# Reading a minibinder interface on a TfoX N-terminal domain protein

The surface covered by the binder was a stretch of strands and loops on a bacterial TfoX N-terminal domain-containing protein, with hydrophobic side chains lying near several arginines. The binder was a helical miniprotein of 94 residues. All structures and binding outcomes described here were computed, and none was measured.

Target sequence: MVGRSEAENFLRDFAHWHCGVRLGYLFGRSALFANRRVFARVVSGRLECRVKRRPHDSKFHWMELCTTGSASQLQAVSDLERSARLVVSRCGNENV

Starting binder: RARRRLPRYLRRALRRLRRLLRRLRRRRDYEEAGEQPTRLEALLEEIEAGDAPSAEAFDRLADELADLPDDDYDFVWEGFEEANRAYRRFVREQ

Predicted starting complex, target first:
């Protein structure tokens, strides 16, 4: 447990309370996966999640999340839940 | 700058991922673009060469893979997961 950042602990807690979310690695970074898709990571102590500016955009980008303070943590949980749904929306039970 | 040489098992996994990306590019019929070579394939070639594999290089690889459209990501997923496991093994053995 030595050397974990607060951001990494936040991801671990999120995965613990969300069925279907796995804590793992995106190469050297702690990351969250839903249905094989990465949707969150920690880079240099920063927590980020995958988002699309519009629902039908073909590309994602990483949005930094703030976890300092109770209000920010609640928002980060909401953003992570949304990101997880976003990355699995096309892979539900229509896999091919 | 990192001087770590990549072990054979990691280079092999990255090479497999690059082959999958090449197949993906051919399937997608990239006539839509007459632009420069596929950035992702070029990045993998640089990493496979082993001359300057850094955490930054793998961060860029992760960013490029995360930017793939969902169907393309699904196409390369097994190669990505193999490379991901190989990299974790590499880091652990250091």
């Amino acid at each position: 447990m030595v050397g974990r950042s607060e951001a990494e602990n936040f991801l671990r807690d999120f995965a613990h309370w969300h069925c279907g979310v796995r804590l793992g690695y995106l190469f050297g970074r702690s990351a969250l996966f839903a249905n094989r898709r990465v949707f969150a990571r920690v880079v240099s102590g920063r927590l980020e999640c995958r988002v699309k500016r519009r629902p039908h955009d073909s590309k994602f980008h990483w949005m930094e999340l703030c976890t300092t303070g109770s209000a920010s943590q609640l928002q980060a949980v909401s953003d992570l839940e949304r990101s997880a749904r976003l990355v699995v929306s096309r892979c539900g039970n229509e896999n091919v | 700058r990192a001087r770590r040489r990549l072990p054979r098992y990691l280079r092999r996994a990255l090479r497999r991922l690059r082959r999958l990306l090449r197949r993906l590019r051919r399937r997608r019929d990239y006539e839509e673009a007459g632009e420069q070579p596929t950035r992702l394939e070029a990045l993998l070639e640089e990493i496979e060469a082993g001359d300057a594999p850094s955490a930054e290089a793998f961060d860029r690889l992760a960013d490029e893979l995360a930017d793939l459209p969902d169907d393309d990501y699904d196409f390369v997923w097994e190669g990505f997961e193999e490379a991901n496991r190989a990299y974790r093994r590499f880091v652990r053995e250091q």

In the starting model, binder helices 3 and 4 gathered around target L26 and F27, while acidic binder residues paired with target R29, R37 and R41. Each trial mutated the parent sequence, meaning the best design up to that point, and was compared with it.

## 1. R88->N

Carrying R88->N, the binder was predicted to bind better than the starting sequence. In helix 4, the arginine had simply rested against target Y25. Asparagine kept that contact and added hydrogen bonds to the backbone of target Y25 and G28, while binder N84 settled against target F27. A short amide can both donate and accept hydrogen bonds, which probably suited this exposed backbone. The mutation was carried forward.

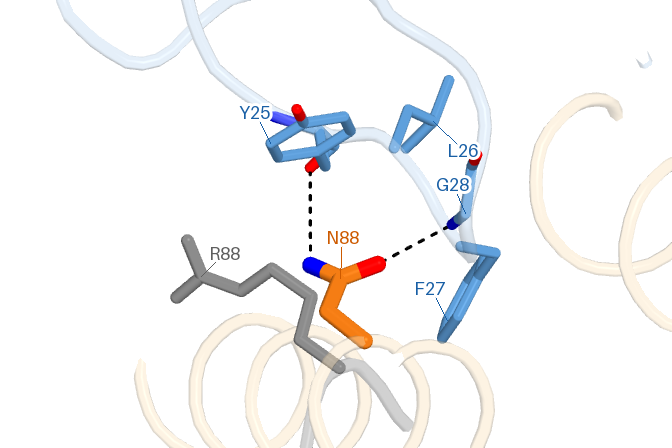
R88->N beside target Y25, L26, F27 and G28, with the old side chain gray, the new one orange and target residues blue. In every panel, a dashed line is a polar contact in that particular model; the text follows the consensus of the predictions, so the two can differ.

## 2. A83->D

When A83->D was introduced, predicted binding was greatly weakened. The helix 4 alanine had touched target F27, whereas aspartate found no lasting partner. Binder F80 also lost target L26, and N84 no longer lay against target F27, although Y73 and W77 gained contacts. A carboxylate is costly to strip of water, and was probably a poor neighbor for the phenyl ring. The parent sequence stayed.

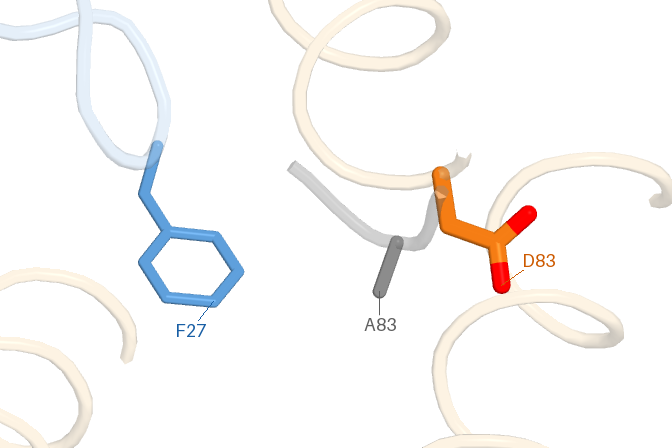
A83->D with target F27.

## 3. Y73->F

With Y73->F, the modelled complex appeared more stable than that of the parent sequence. This helix 4 tyrosine had hydrogen-bonded to the backbone of target R36 and leaned on R37. Phenylalanine gave up the bond but lay against both arginines. Binder D74 gained a salt bridge to target R36, and the backbone of binder A66 switched from target R50 to R37. Arginine offers a ring both an aliphatic stem and a flat charged group, and this fit may have mattered more than the hydroxyl. The mutation was kept.

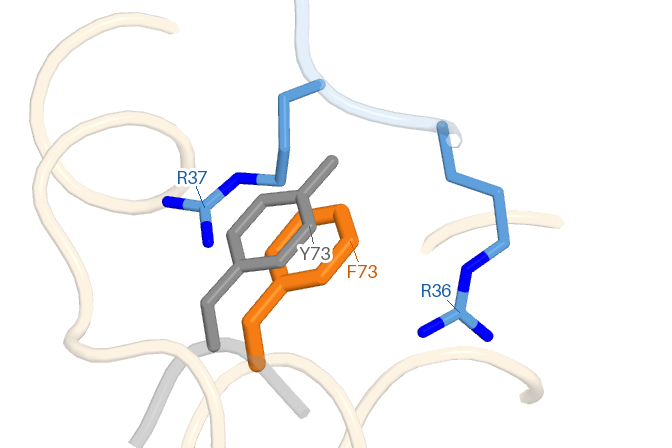
Y73->F with target R36 and R37.

## 4. A62->L, D67->A and L68->A

Together, A62->L, D67->A and L68->A badly hurt predicted binding. In helix 3, binder A62 had touched target L26 and F27, but leucine reached only L26. Position 67 lost its salt bridge to target R50, and both it and loop position 68 lost their backbone hydrogen bonds to the target. The binder shifted, taking its L61 and L65 off target F27. Crowding and lost charge pairing were both plausible causes, and the set was discarded.

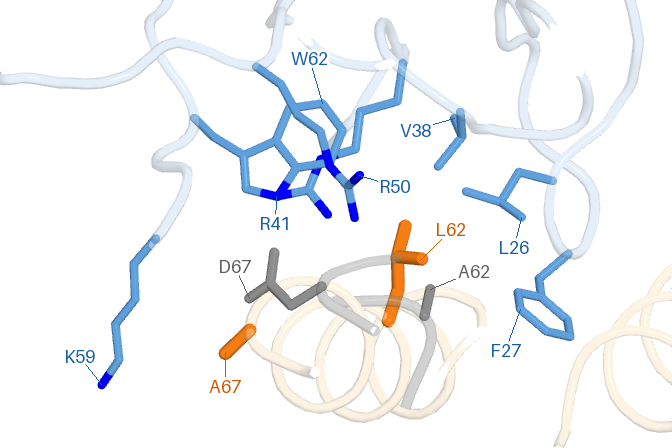
A62->L and D67->A, with target residues including L26, F27, R50 and W62.

## 5. D72->E, D74->E and W77->V

Carrying D72->E, D74->E and W77->V, all in helix 4, the binder improved in predicted binding. Position 72 had no steady partner before or after. Position 74 traded its salt bridge with target R36 for a glancing contact with S89, and valine touched R36 as tryptophan had. Binder E81 now paired with target R36, and D67 bonded to the backbone of target F60, though A83 left target F27. Removing the bulky indole may have let E81 reach the arginine, but no mutation could be credited alone. All three entered the parent sequence.

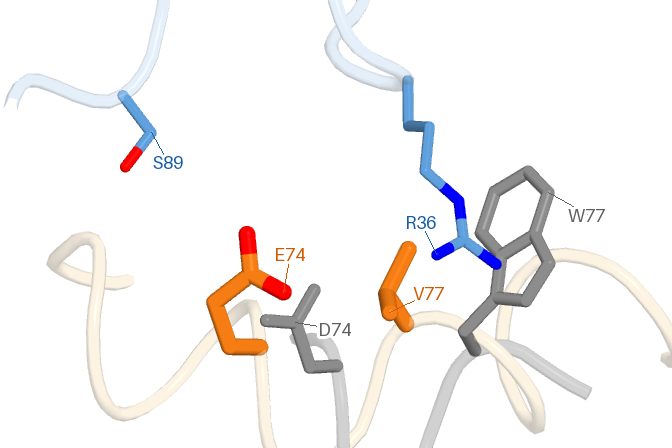
W77->V and D74->E with target R36 and S89.

## 6. Y87->H

When Y87->H was introduced, computed binding was much weaker. The helix 4 tyrosine had lain against target F27. Histidine held no stable contact, and the binder adopted a different pose. The smaller, more polar ring apparently could not replace tyrosine at this hydrophobic patch, and Y87 was retained.

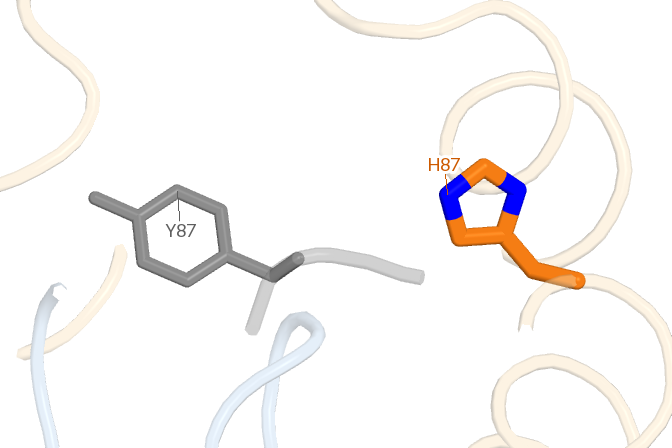
Y87->H, with the old binder laid onto the new pose and no target residue near enough to draw.

## 7. A66->Q

With A66->Q, the modelled complex appeared about as stable as before. The helix 3 alanine had bonded through its backbone to target R37. Glutamine preserved this, touched target R37 and V38, and hydrogen-bonded to the V38 backbone. The added contacts brought no clear gain, perhaps because ordering a flexible polar side chain has its own cost. The parent sequence was unchanged.

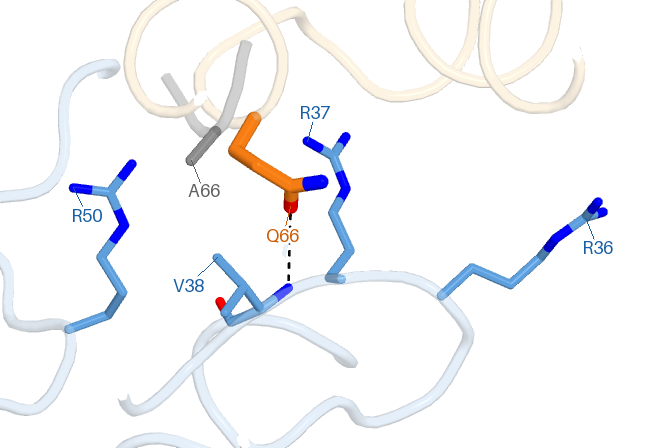
A66->Q among target R36, R37, V38 and R50.

## 8. V77->Q

The mutation V77->Q hurt predicted binding. Both side chains touched target R36 from helix 4, so the visible differences lay elsewhere. Binder D67 lost its links to target R50 and F60, the A66 backbone moved from target R37 to R50, and D70 paired with target R90. Compact, nonpolar valine may have seated this region better, and it stayed.

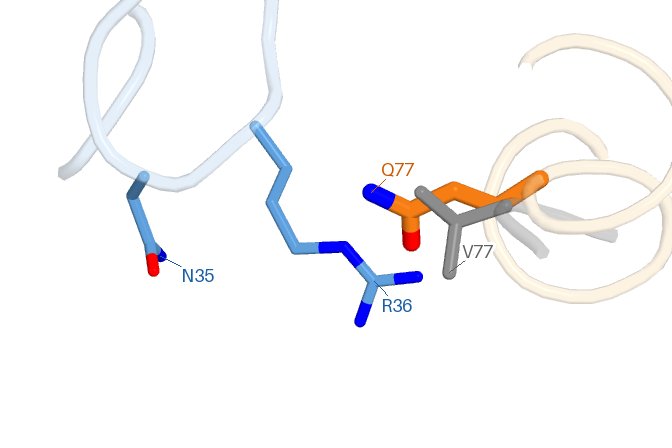
V77->Q beside target N35 and R36.

## 9. E74->G, E81->S and Y87->F

Carrying E74->G, E81->S and Y87->F in helix 4, the binder was impaired in predicted binding. Glycine lost the faint contact with target S89. Serine only grazed target R36, whose salt bridge passed to binder E78. Phenylalanine still met target F27 and also reached G28. Losing the E81 pairing or placing flexible glycine in a helix could have been responsible, but the effects were not separable. None was kept.

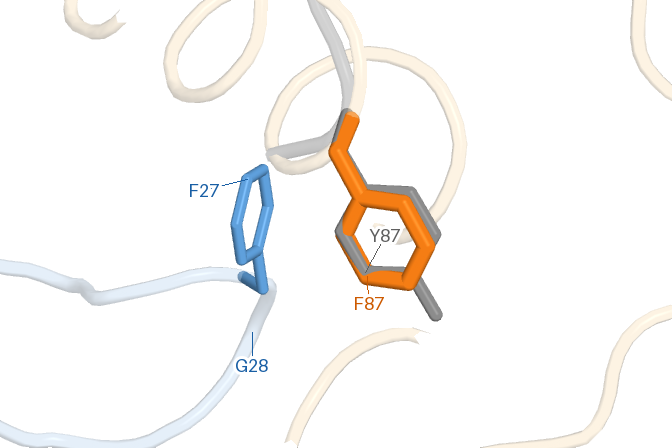
Y87->F with target F27 and G28.

## 10. L68->A

When L68->A was introduced alone, predicted binding was weakened. This loop position kept its backbone hydrogen bond to target R37, and binder D59 gained contact with target R29, so the contacts did not explain the loss. Leucine may have supported the binder's own loop between helices 3 and 4. It remained in the parent sequence.

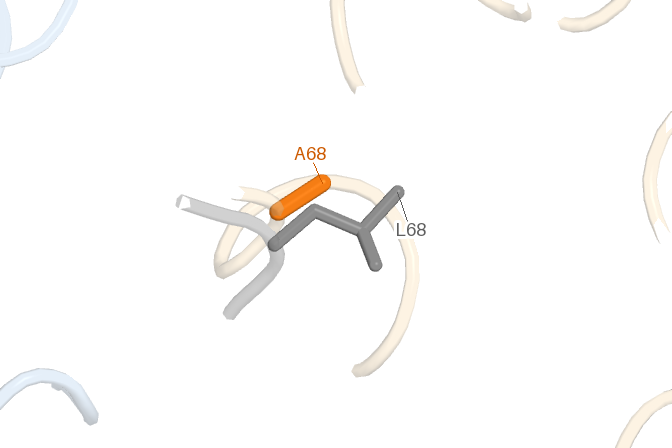
L68->A, with no target residue close enough to draw.

## 11. A62->L, L65->F and E81->K

With A62->L, L65->F and E81->K, the modelled complex appeared far less stable. Leucine at 62 again lost target F27, this time touching L26 and W62. Phenylalanine at 65, also in helix 3, lost the contact leucine had made with target F27. Lysine at 81 removed the salt bridge to target R36, which binder V77 also left. Extra bulk near the target's ring and a reversed charge could each have contributed. The set was dropped.

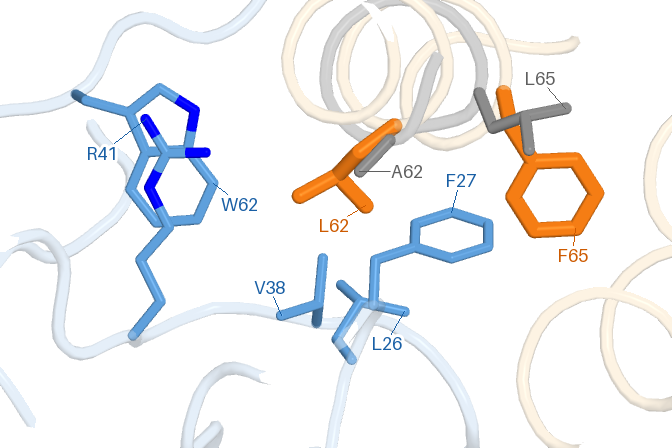
A62->L and L65->F with target L26, F27, V38, R41 and W62.

## 12. F80->V

The mutation F80->V neither clearly helped nor hurt predicted binding. The helix 4 phenylalanine had contacted target L26 and F27, while the shorter valine held neither. Binder N84 gained target L26 and Y87 gained target G28, possibly compensating. A residue can thus sit at the heart of an interface and still be replaceable. With no gain, F80 stayed.

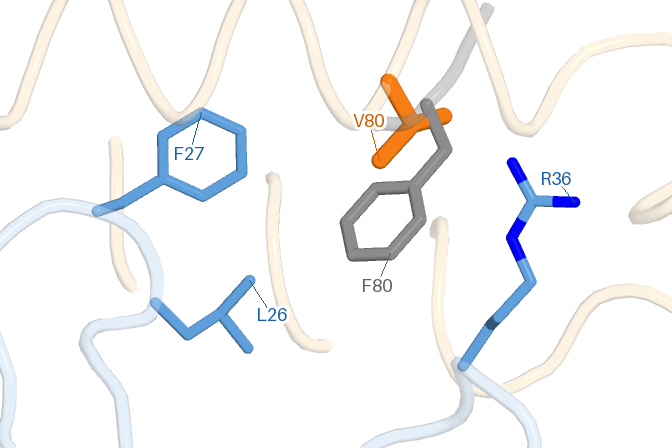
F80->V near target L26, F27 and R36.

## 13. P69->K, N84->Q and Y87->H

Carrying P69->K, N84->Q and Y87->H, the binder was severely impaired in predicted binding. Loop position 69 lost its backbone bond to target R37, as did binder A66 and L68. Glutamine at 84 touched target L26 and F27 but lacked asparagine's hydrogen bonds to the Y25 and F27 backbone. Histidine did reach target F27 here, although it had been very costly alone. A loosened loop and an overlong amide may have added to the damage, and the parent sequence stood.

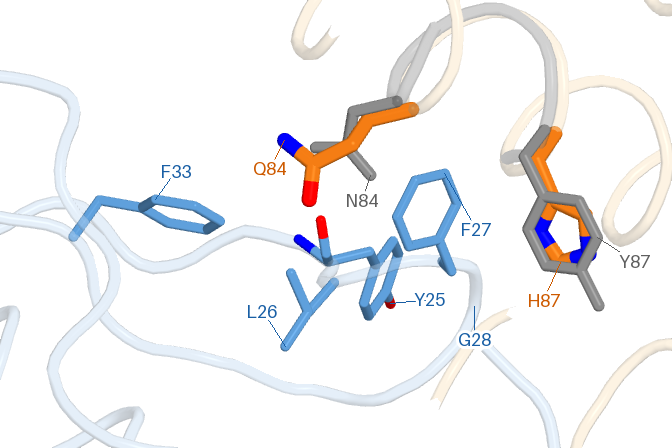
N84->Q and Y87->H with target Y25, L26, F27, G28 and F33.

## 14. F58->I, L61->E and D67->Q

When F58->I, L61->E and D67->Q were introduced into helix 3, computed binding fell sharply. Isoleucine kept target F27 and added L26, but glutamate at 61 lost F27. Glutamine at 67 exchanged target R50 and F60 for K59 and R90. Binder A62 also left target F27, and the salt bridges of D59 and D63 were rearranged or lost. Charge beside the target's ring was a likely culprit, though not isolated. The mutations were not kept.

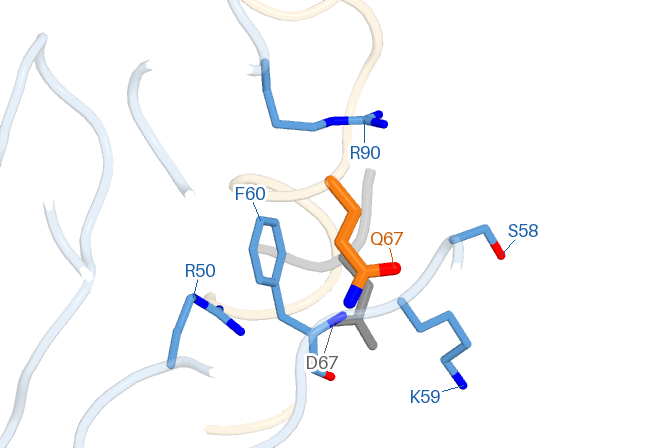
D67->Q among target R50, S58, K59, F60 and R90.

## 15. L65->M, N84->P and N88->A

With L65->M, N84->P and N88->A, the complex was predicted to be far less stable. Binder L65 had touched target F27, and the two asparagines had bonded to target backbone at Y25, F27 and G28. The variant could not be placed reliably, so its contacts were unknown. Neither proline nor alanine offers an amide side chain, and proline may also have disrupted helix 4. The set was discarded.

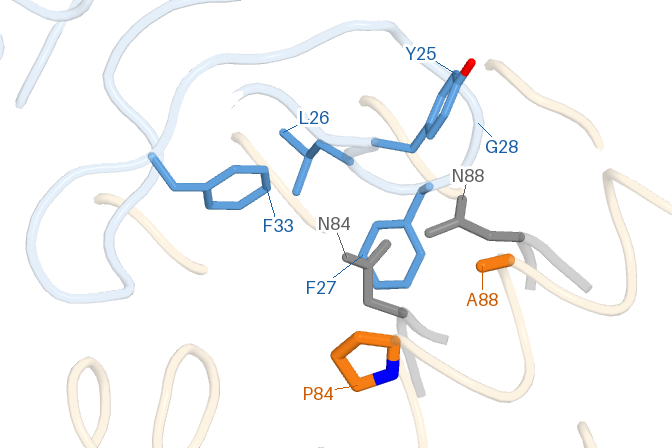
N84->P and N88->A, with the variant laid onto the earlier pose beside target Y25, L26, F27, G28 and F33.

## 16. E74->Q

The mutation E74->Q made essentially no difference to predicted binding. The helix 4 glutamate had only brushed target S89, and glutamine had no regular partner. Its charge therefore seemed to contribute little, and the parent sequence was retained.

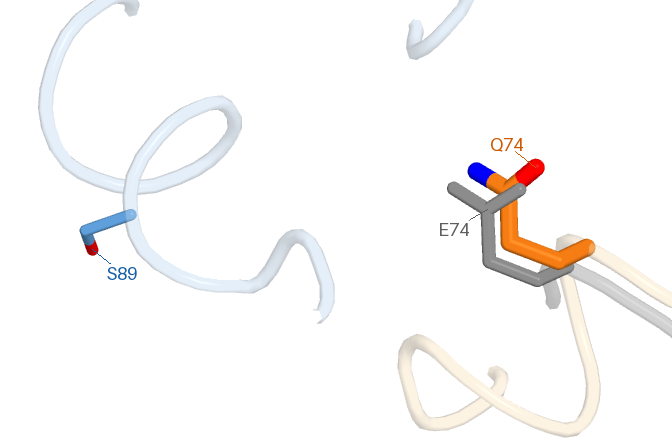
E74->Q near target S89.

## 17. A66->W

Carrying A66->W, the binder was impaired in predicted binding. Tryptophan reached from helix 3 to target L26, R37, V38 and R50, and its backbone bond moved from R37 to R50. Binder E74 gained a salt bridge with target R37, but D67 lost target R50 and F60, and L68 lost R37. This position had tolerated glutamine, but the indole probably displaced its neighbors. Alanine stayed.

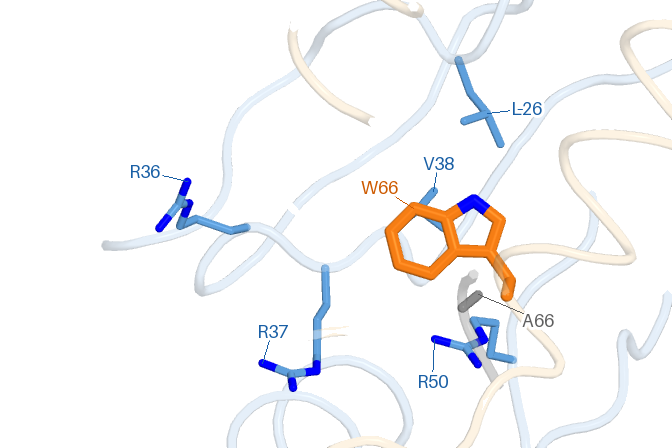
A66->W among target L26, R36, R37, V38 and R50.

## What this target wants from a binder

The best design came from trial 5 and carried D72->E, Y73->F, D74->E, W77->V and R88->N. It had a confidently modelled interface and was predicted to bind far better than the start.

Final binder: RARRRLPRYLRRALRRLRRLLRRLRRRRDYEEAGEQPTRLEALLEEIEAGDAPSAEAFDRLADELADLPDDEFEFVVEGFEEANRAYNRFVREQ

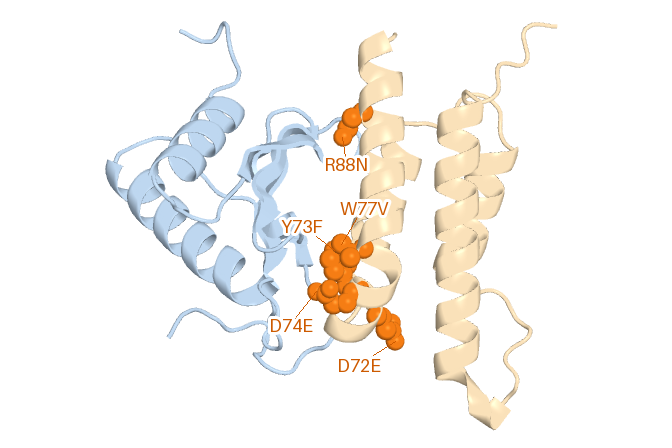
The final complex, with the target pale blue, the binder pale orange and side chains that differ from the start shown as orange spheres.

The predictions favored a nonpolar surround for target L26 and F27, supplied by binder F58, L61, A62, L65, F80 and Y87. Position 87 preferred tyrosine to histidine, while position 80 tolerated valine. Alongside, short amides at binder 84 and 88 matched the target backbone at Y25, F27 and G28.

Against target R36 and R37, the models favored phenylalanine at binder 73, and valine over glutamine at 77. Acidic binder residues met the arginines: D59 with target R29, D63 with R41, D67 with R50, D70 with R37 and E81 with R36. The backbone of binder A66, L68 and P69 also held target R37, with leucine preferred to alanine at 68. Position 74 needed no charge.

The predictions argued against aspartate at binder 83 and tryptophan at 66. Evidence from combined mutations, which is less certain, also discouraged charge at 61, extra bulk at 62 and 65, loss of the acids at 67 and 81, and proline at 84.